# Fitting an antibody to the greasy and acidic face of a glyoxalase family protein

A binder for this site had two kinds of chemistry to satisfy. Leucines, a phenylalanine and tryptophans formed a greasy patch, while beside it lay aspartate and glutamate side chains, which are costly to bury without polar partners. A glutamine-rich tail completed the surface.

The target was a glyoxalase/fosfomycin resistance/dioxygenase domain-containing protein from Shouchella, and the binder was an antibody Fv. All structures and changes in binding described here were computed predictions, not measurements.

Target sequence: MTMQIIPVFKVTNLAKSKEFYTKRLGFAANDIAADCVAIQKKDAIFHLMERPGSQNAHCRLFVEDIGEFFTERETSLEEWKTLGKLWLSANGQLILAIKDTDGNTIELIEGNQQQLD

Starting antibody: VH: EVQLVESGGGLVQPKGSLKLSCAASGFDFQFYSMNWVRQAPGKGLEWVARIYPKLVGYVTYYADSVKDRFTISRDDSQSMLYLQMNNLKTEDTAMYYCVRNNFGYWGQGTSVTVSS VL: DIQMTQSPASLSASVGETVTITCRASGNIKGNLAWFQQKQGKSPQLLVYNANNLADGVPSRFSGSGSGTQYSLKINSLQPEDFGSYYCQHNYTVPRTFGGGTKLEIK

A model of the two together, with the target as the first chain:
Amino acid sequence: MTMQIIPVFKVTNLAKSKEFYTKRLGFAANDIAADCVAIQKKDAIFHLMERPGSQNAHCRLFVEDIGEFFTERETSLEEWKTLGKLWLSANGQLILAIKDTDGNTIELIEGNQQQLD
Amino acid sequence: EVQLVESGGGLVQPKGSLKLSCAASGFDFQFYSMNWVRQAPGKGLEWVARIYPKLVGYVTYYADSVKDRFTISRDDSQSMLYLQMNNLKTEDTAMYYCVRNNFGYWGQGTSVTVSS
Amino acid sequence: DIQMTQSPASLSASVGETVTITCRASGNIKGNLAWFQQKQGKSPQLLVYNANNLADGVPSRFSGSGSGTQYSLKINSLQPEDFGSYYCQHNYTVPRTFGGGTKLEIK
């Protein structure tokens, strides 16, 4: 038996958030209910759930190469600057914190979780 | 298809200078950290230098053996990685490889010989 | 800086045998270890990343293991194309240093 974790991001406008994650970030989307959309990129799956009032979620997504996360979109350097803050950790990992329109954060981290110290 | 093609190697005298180039294609170069790795004849692999993307200010790191003599740089508009090598020593004789970020893609190498 | 000590420096084996190459780090690298294969006259190629994950296209007769400071690459049922040099590398911090290498030769 395999266990799976799916983070749930609360959003105030599901259609707008679906557009952000698909068109700006390149996620694939599947409607799973009137108030819920599954978004996916490779093996990472999140649910966007439409709810009034929210607590902002924060998730870390570990990638081998941060450039490959964005390869399909041919996005300019200036466009990526508008998505979030990019910096270098003490161990030399690239980190990009992306905030959606509701304040939910995906933190893309180049490397693996055991390098975070 | 990811390709990394090194050039600029050759024979040079001690204390001389040489600039290596690496042409990258098949990926969006500006978002990738890049490395130089060298291998002396009949010896093992030695990491030389690393450069990060523009958004983190092109931060660079060097092996102690080359610090203050070598400079790694990049031109994202041309998808080029460079290694400026100054004050060359016979110990710098090696095949020099251009290597993408996670070391999954290597060029074919360019040979540098430092000899009188 | 973290130093990588690789053993043995050379190894002779026959086709069909199973071999193990080891790598020791001077400090805990928390599984941030890669293995590379280099055939004579060729560039190195990634075999294993994060200690035990096979890179795309690598045969399942290769396996990596270990944690902390001790790591191993195992090659089951050696094939003629497996002879060459093998290197470990940590990628825990910068600089990301290599082991001294193991030359695997046909007996």

Numbering runs sequentially along each chain. Antibody residues are marked heavy or light, and all others belong to the target. Each step was made on the baseline, the best design up to that point.

## The tail and the acidic patch

Step 1 combined heavy N101S with light K30S and N32M, and predicted binding was essentially unchanged. In CDR-H3, heavy Ser101 kept the hydrogen bond to Asp65 but lost the one to Glu110. In CDR-L1, light Ser30 gave up a salt bridge to Asp117, and light Met32 replaced a hydrogen bond to Asn112 with packing. New contacts, including a hydrogen bond from light Arg96 to the Gly92 backbone, may have compensated. The starting design remained the baseline.

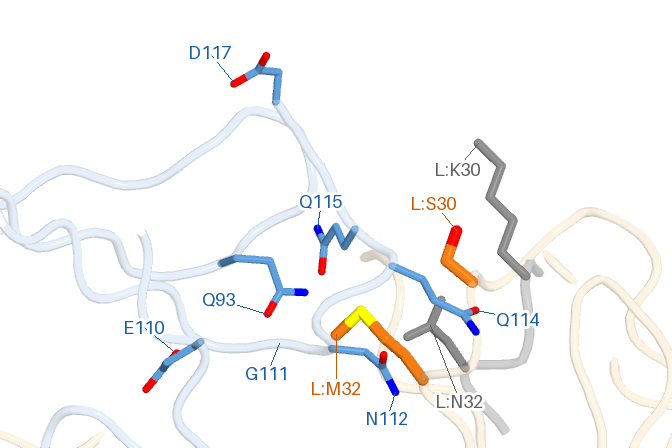
Light N32M and K30S near target Asn112, Gln114, Gln115 and Asp117, with old side chains gray, new ones orange and target residues blue. Dashes in these pictures mark polar contacts in a single prediction; the text counts only contacts that most of the models share.

Step 2 made heavy R50L, Y52R and N102V, and the variant was predicted to bind far worse. Heavy Tyr52 in CDR-H2 had rested against Leu88, Gly92 and Leu94 while hydrogen bonding to the Gly92 backbone. Heavy Asn102 had bonded to Asp65, and heavy Arg50 had only grazed Glu110. The variant could not be placed reliably on the target. A charge among leucines was one plausible cause.

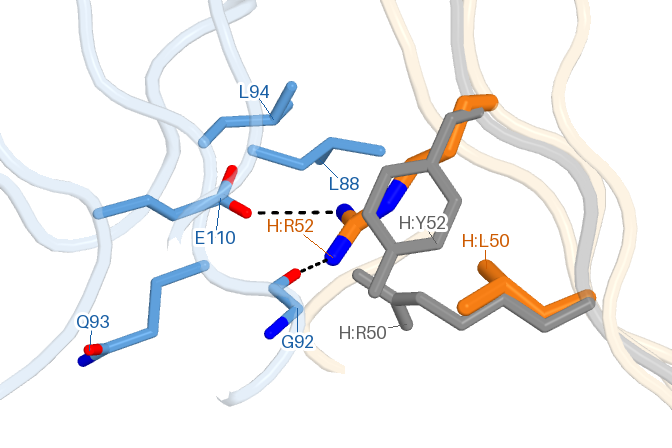
Heavy Y52R and R50L with target Leu88, Gly92, Leu94 and Glu110.

Heavy N102G and light Y92R, in step 3, gave a design expected to be a weaker binder. Light Arg92 in CDR-L3 formed a salt bridge with Asp117 but lacked the tyrosine's packing against Gln115. Heavy Gly102 lost the hydrogen bond to Asp65 and may have loosened its loop. The new charge pair apparently did not cover these losses.

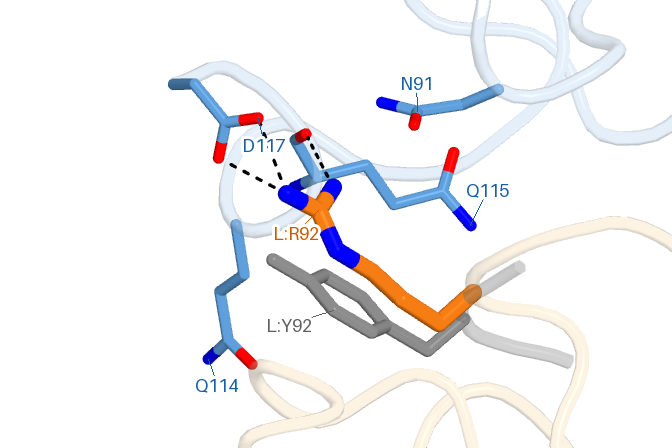
Light Y92R beside target Gln115 and Asp117.

## CDR-H2 and the leucine patch

Step 4 paired heavy L55H with N101K and was predicted to bind worse. Heavy Leu55 had lain against Leu77 and Leu86, whereas the histidine met Phe70, Trp80 and the Gly67 backbone. Heavy Lys101 exchanged hydrogen bonds to Asp65 and Glu110 for a salt bridge to Glu68. The whole antibody shifted and heavy Tyr52 left Leu88, suggesting that the new contacts came at the expense of the original fit.

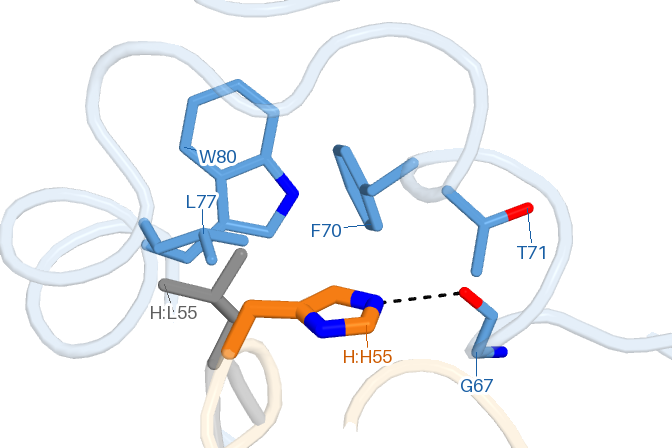
Heavy L55H near target Gly67, Phe70, Leu77 and Trp80, with the old binder laid onto the new pose.

In step 5, heavy Y52T and light R96S produced what was expected to be a much weaker binder. Heavy Thr52 reached only Leu88, losing Leu94 and the bond to the Gly92 backbone. Light Arg96 had made only glancing contact, and the serine made none that lasted. Heavy Asn101 also lost its bonds to Asp65 and Glu110. Threonine was probably too short to stand in for the ring and its hydroxyl.

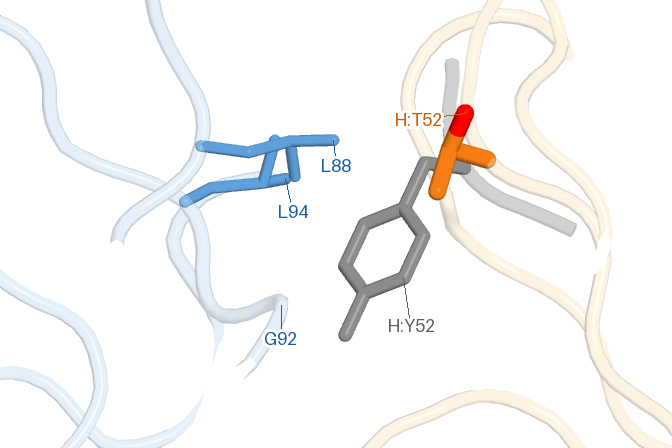
Heavy Y52T against target Leu88, Gly92 and Leu94.

Step 6 replaced three tyrosines through heavy Y32M, heavy Y52L and light Y92M, and predicted binding fell sharply. Each ring had combined packing with hydrogen bonding. Heavy Tyr32 in CDR-H1, for instance, had covered Asp65 and Gly67 while bonding to the Glu68 backbone. No trustworthy complex emerged, but hydrophobicity alone seemed insufficient in at least one of these places.

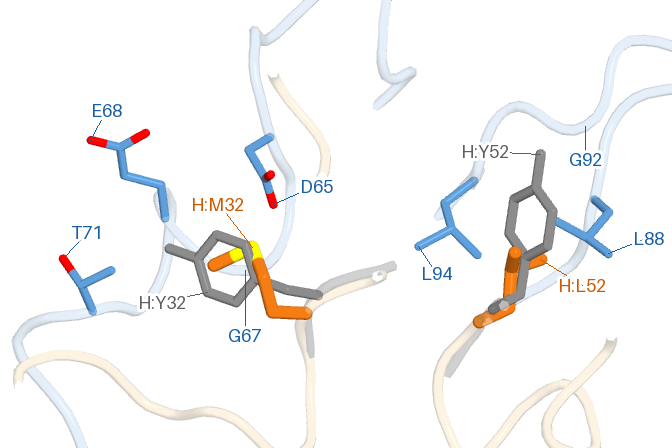
Heavy Y32M and Y52L with target Asp65, Gly67, Glu68, Leu88 and Gly92.

With heavy Y52T and N102H, step 7 was predicted to bind far worse. The edits removed the side chains that had bonded to Gly92 and Asp65, and the resulting placement was too uncertain to read. Every large drop so far had involved heavy Tyr52, although it was never changed alone.

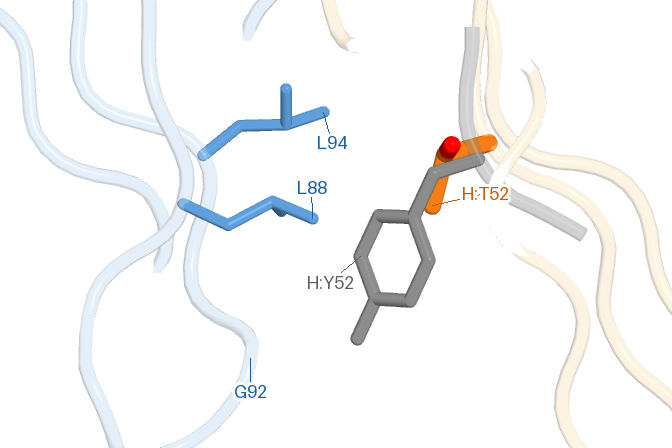
Heavy Y52T among target Leu88, Gly92 and Leu94.

## The heavy loops around Asp65 and Glu68

Step 8 introduced heavy S33W and R100S, and the result was expected to be a far weaker binder. Heavy Arg100 had formed salt bridges with Asp65 and Glu68, while heavy Ser33 had just brushed Leu94 and Glu110. With no dependable structure, the cause could have been the lost charge, crowding by tryptophan, or both.

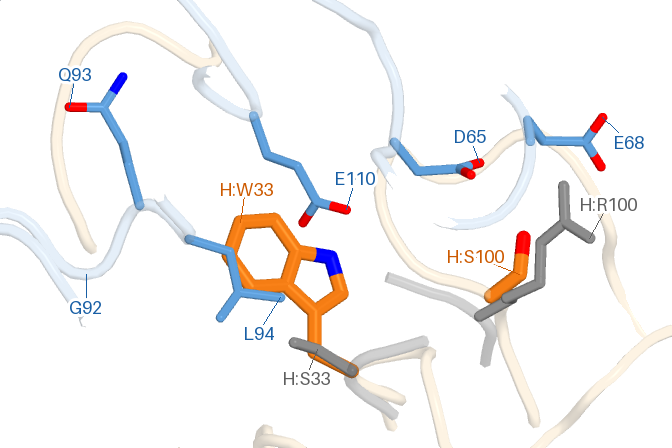
Heavy S33W and R100S with target Asp65, Glu68, Leu94 and Glu110.

Step 9 paired heavy Y32F with light N32S and was predicted to bind better. Without the hydroxyl, heavy Phe32 packed against Glu68 instead of bonding to its backbone, and still covered Asp65 and Gly67. Light Ser32 kept the hydrogen bond to Asn112 and added one to Gln115. Either edit could have supplied the gain. Light Lys30 and Tyr92 both lost their links to Asp117, suggesting that these were dispensable. This design became the baseline.

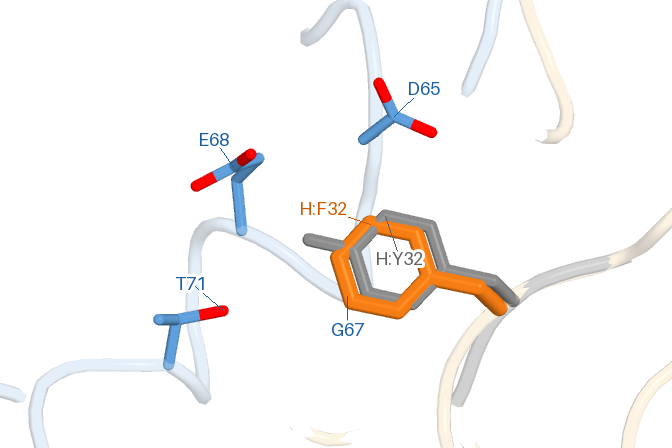
Heavy Y32F beside target Asp65, Gly67 and Glu68.

Heavy F32I and Y52Q joined light T93Q in step 10, for a design expected to be a much weaker binder. Light Thr93 had scarcely reached Asn91, but the heavy edits removed the rings over Gly67 and Gly92. Those losses were the likelier explanation, though the new contacts could not be established.

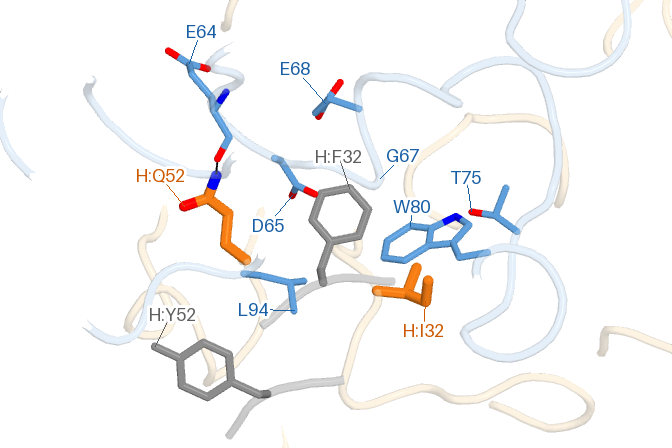
Heavy F32I and Y52Q with target Asp65, Gly67, Glu68 and Leu94.

Step 11 brought heavy F32N, heavy P53L and light T93Y, and was predicted to bind worse. Heavy Leu53 kept Leu94 and added Trp80, and light Tyr93 settled against Asn91. Heavy Asn32, however, retained only a faint touch on Asp65. Losing the ring's coverage may have outweighed the added packing.

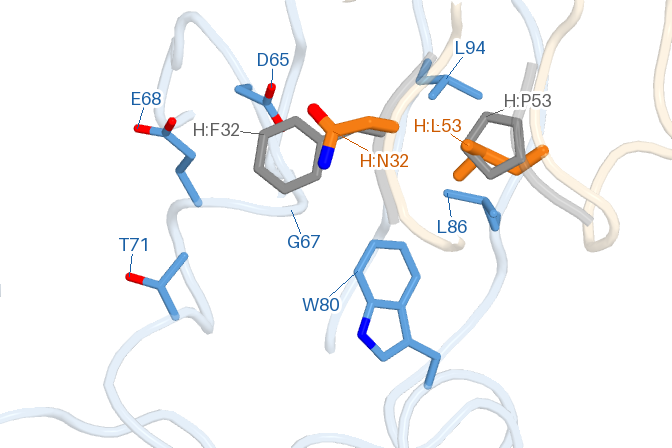
Heavy F32N and P53L near target Asp65, Gly67, Trp80 and Leu94.

For step 12, heavy F32I, heavy L55E and light G31A yielded a weaker predicted binder. Heavy Ile32 held only Gly67, consistent with a branched side chain covering less than a flat ring. Heavy Glu55 kept Leu86 but lost Leu77 and Lys81, and its charge probably suited the leucines poorly. Light Ala31, like the glycine before it, only skimmed Asn112 and Gln114.

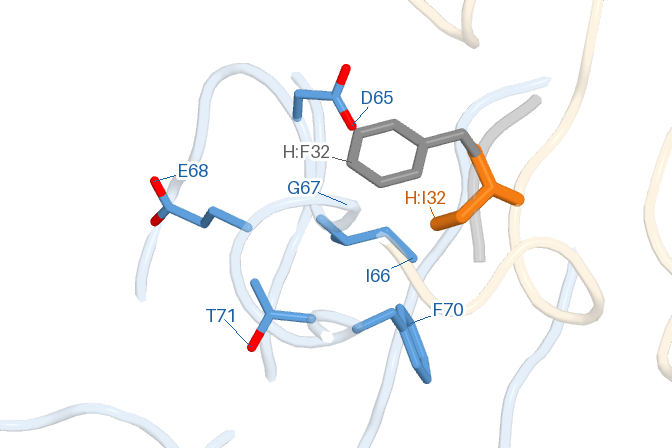
Heavy F32I beside target Asp65, Gly67 and Glu68.

Step 13 made heavy F31Y, F32Y and R100N, and the variant was predicted to bind far worse. Heavy Tyr31 kept Phe70 but lost Leu77 and Trp80, perhaps because its hydroxyl disfavored that greasy spot. Heavy Asn100 had no lasting contact where arginine had paired with Asp65 and Glu68. Heavy Tyr32, now bonded to Asp65, had been tolerated in the starting design, so suspicion fell mainly on the other two edits. The step 9 design stayed the baseline.

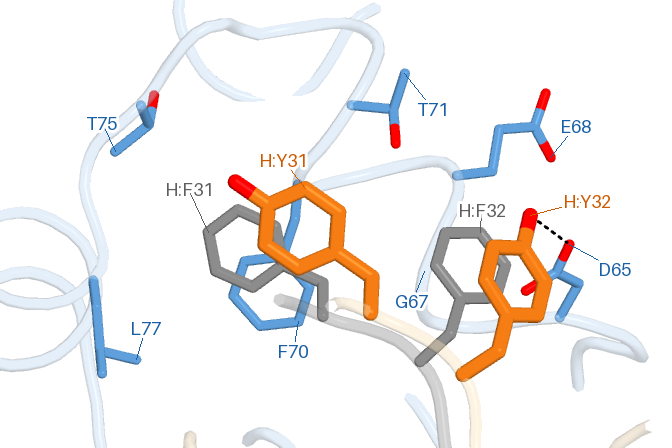
Heavy F32Y and F31Y with target Asp65, Glu68, Phe70 and Leu77.

## The rim of the interface and Trp80

Step 14 combined heavy P53I and G104K with light Y92L, giving a design expected to be a stronger binder. Heavy Ile53 lay against Leu94 as proline had, and heavy position 104 made no stable contact before or after. Light Leu92 kept the packing on Gln115 but lost a backbone hydrogen bond to it. The contacts did not explain the gain. All three edits entered the baseline.

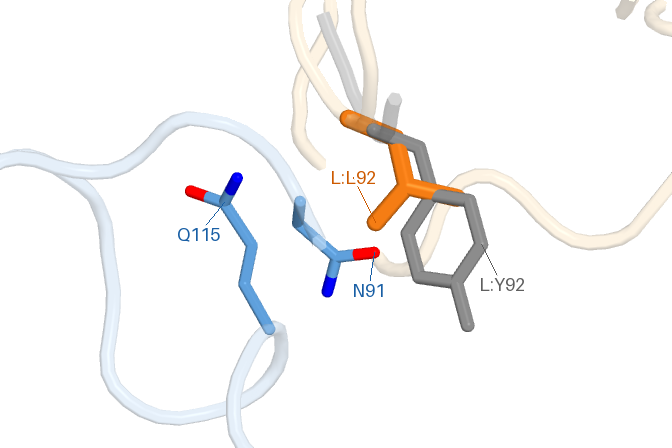
Light Y92L near target Asn91 and Gln115.

With heavy D28N, Q30S and S33A in CDR-H1, step 15 was predicted to bind better. None of these positions made more than marginal contact, before or after. Around them, heavy Phe31 gained packing on Gly67 and Phe70, and heavy Ile53 reached Trp80, while heavy Tyr52 left Leu94 and light Asn91 lost a backbone bond to Gln115. The edits may have let the loop settle differently, and removing a negative charge near Glu74 may also have helped. All three were kept.

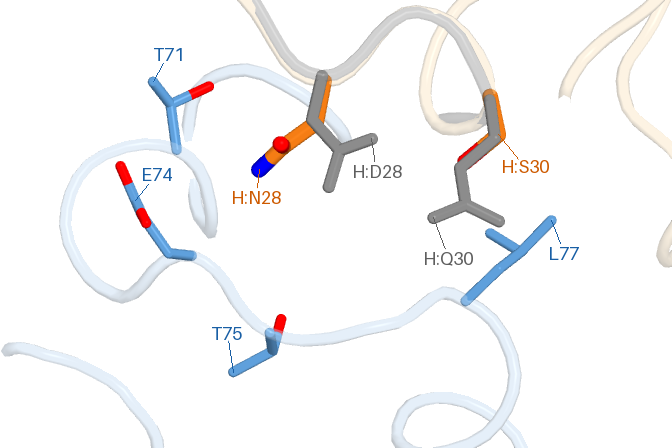
Heavy D28N and Q30S near target Glu74, Thr75 and Leu77.

## The whole interface

The step 15 design was the best overall and was predicted to bind far better than the start, with a confidently modelled interface. It carried heavy D28N, Q30S, Y32F, S33A, P53I and G104K, plus light N32S and Y92L.

Final antibody: VH: EVQLVESGGGLVQPKGSLKLSCAASGFNFSFFAMNWVRQAPGKGLEWVARIYIKLVGYVTYYADSVKDRFTISRDDSQSMLYLQMNNLKTEDTAMYYCVRNNFKYWGQGTSVTVSS VL: DIQMTQSPASLSASVGETVTITCRASGNIKGSLAWFQQKQGKSPQLLVYNANNLADGVPSRFSGSGSGTQYSLKINSLQPEDFGSYYCQHNLTVPRTFGGGTKLEIK

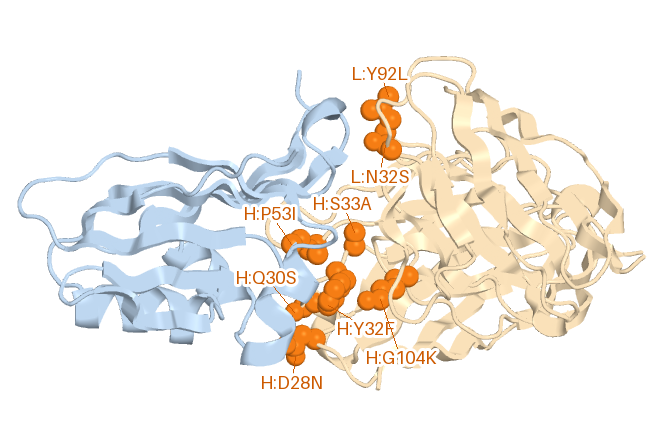
The final complex, with the target pale blue, the binder pale orange and side chains that differ from the start as orange spheres.

Because edits always came in groups, the preference at any one position is an inference. On the greasy patch, the predictions favored nonpolar side chains: heavy Phe31 and Ile53 against Leu77 and Trp80, and heavy Leu55 and Val56 around Leu86. They consistently favored heavy Tyr52, with its ring on Leu88 and its hydrogen bond to the Gly92 backbone.

At the acidic patch, they favored a flat ring at heavy position 32, with phenylalanine in the best designs, a positive heavy Arg100 facing Glu68, and a small hydrogen bond donor at heavy position 101 for Asp65. Along the tail, they favored a small polar residue such as light Ser32 for Asn112 and Gln115, with light Leu92 packing alongside, while pairing with Asp117 appeared optional.

The predictions argued against replacing heavy Tyr52, Arg100 or Asn102, removing the ring at heavy position 32, adding bulk at heavy position 33, or putting polar groups at heavy positions 31 and 55, where they would face the target's leucines.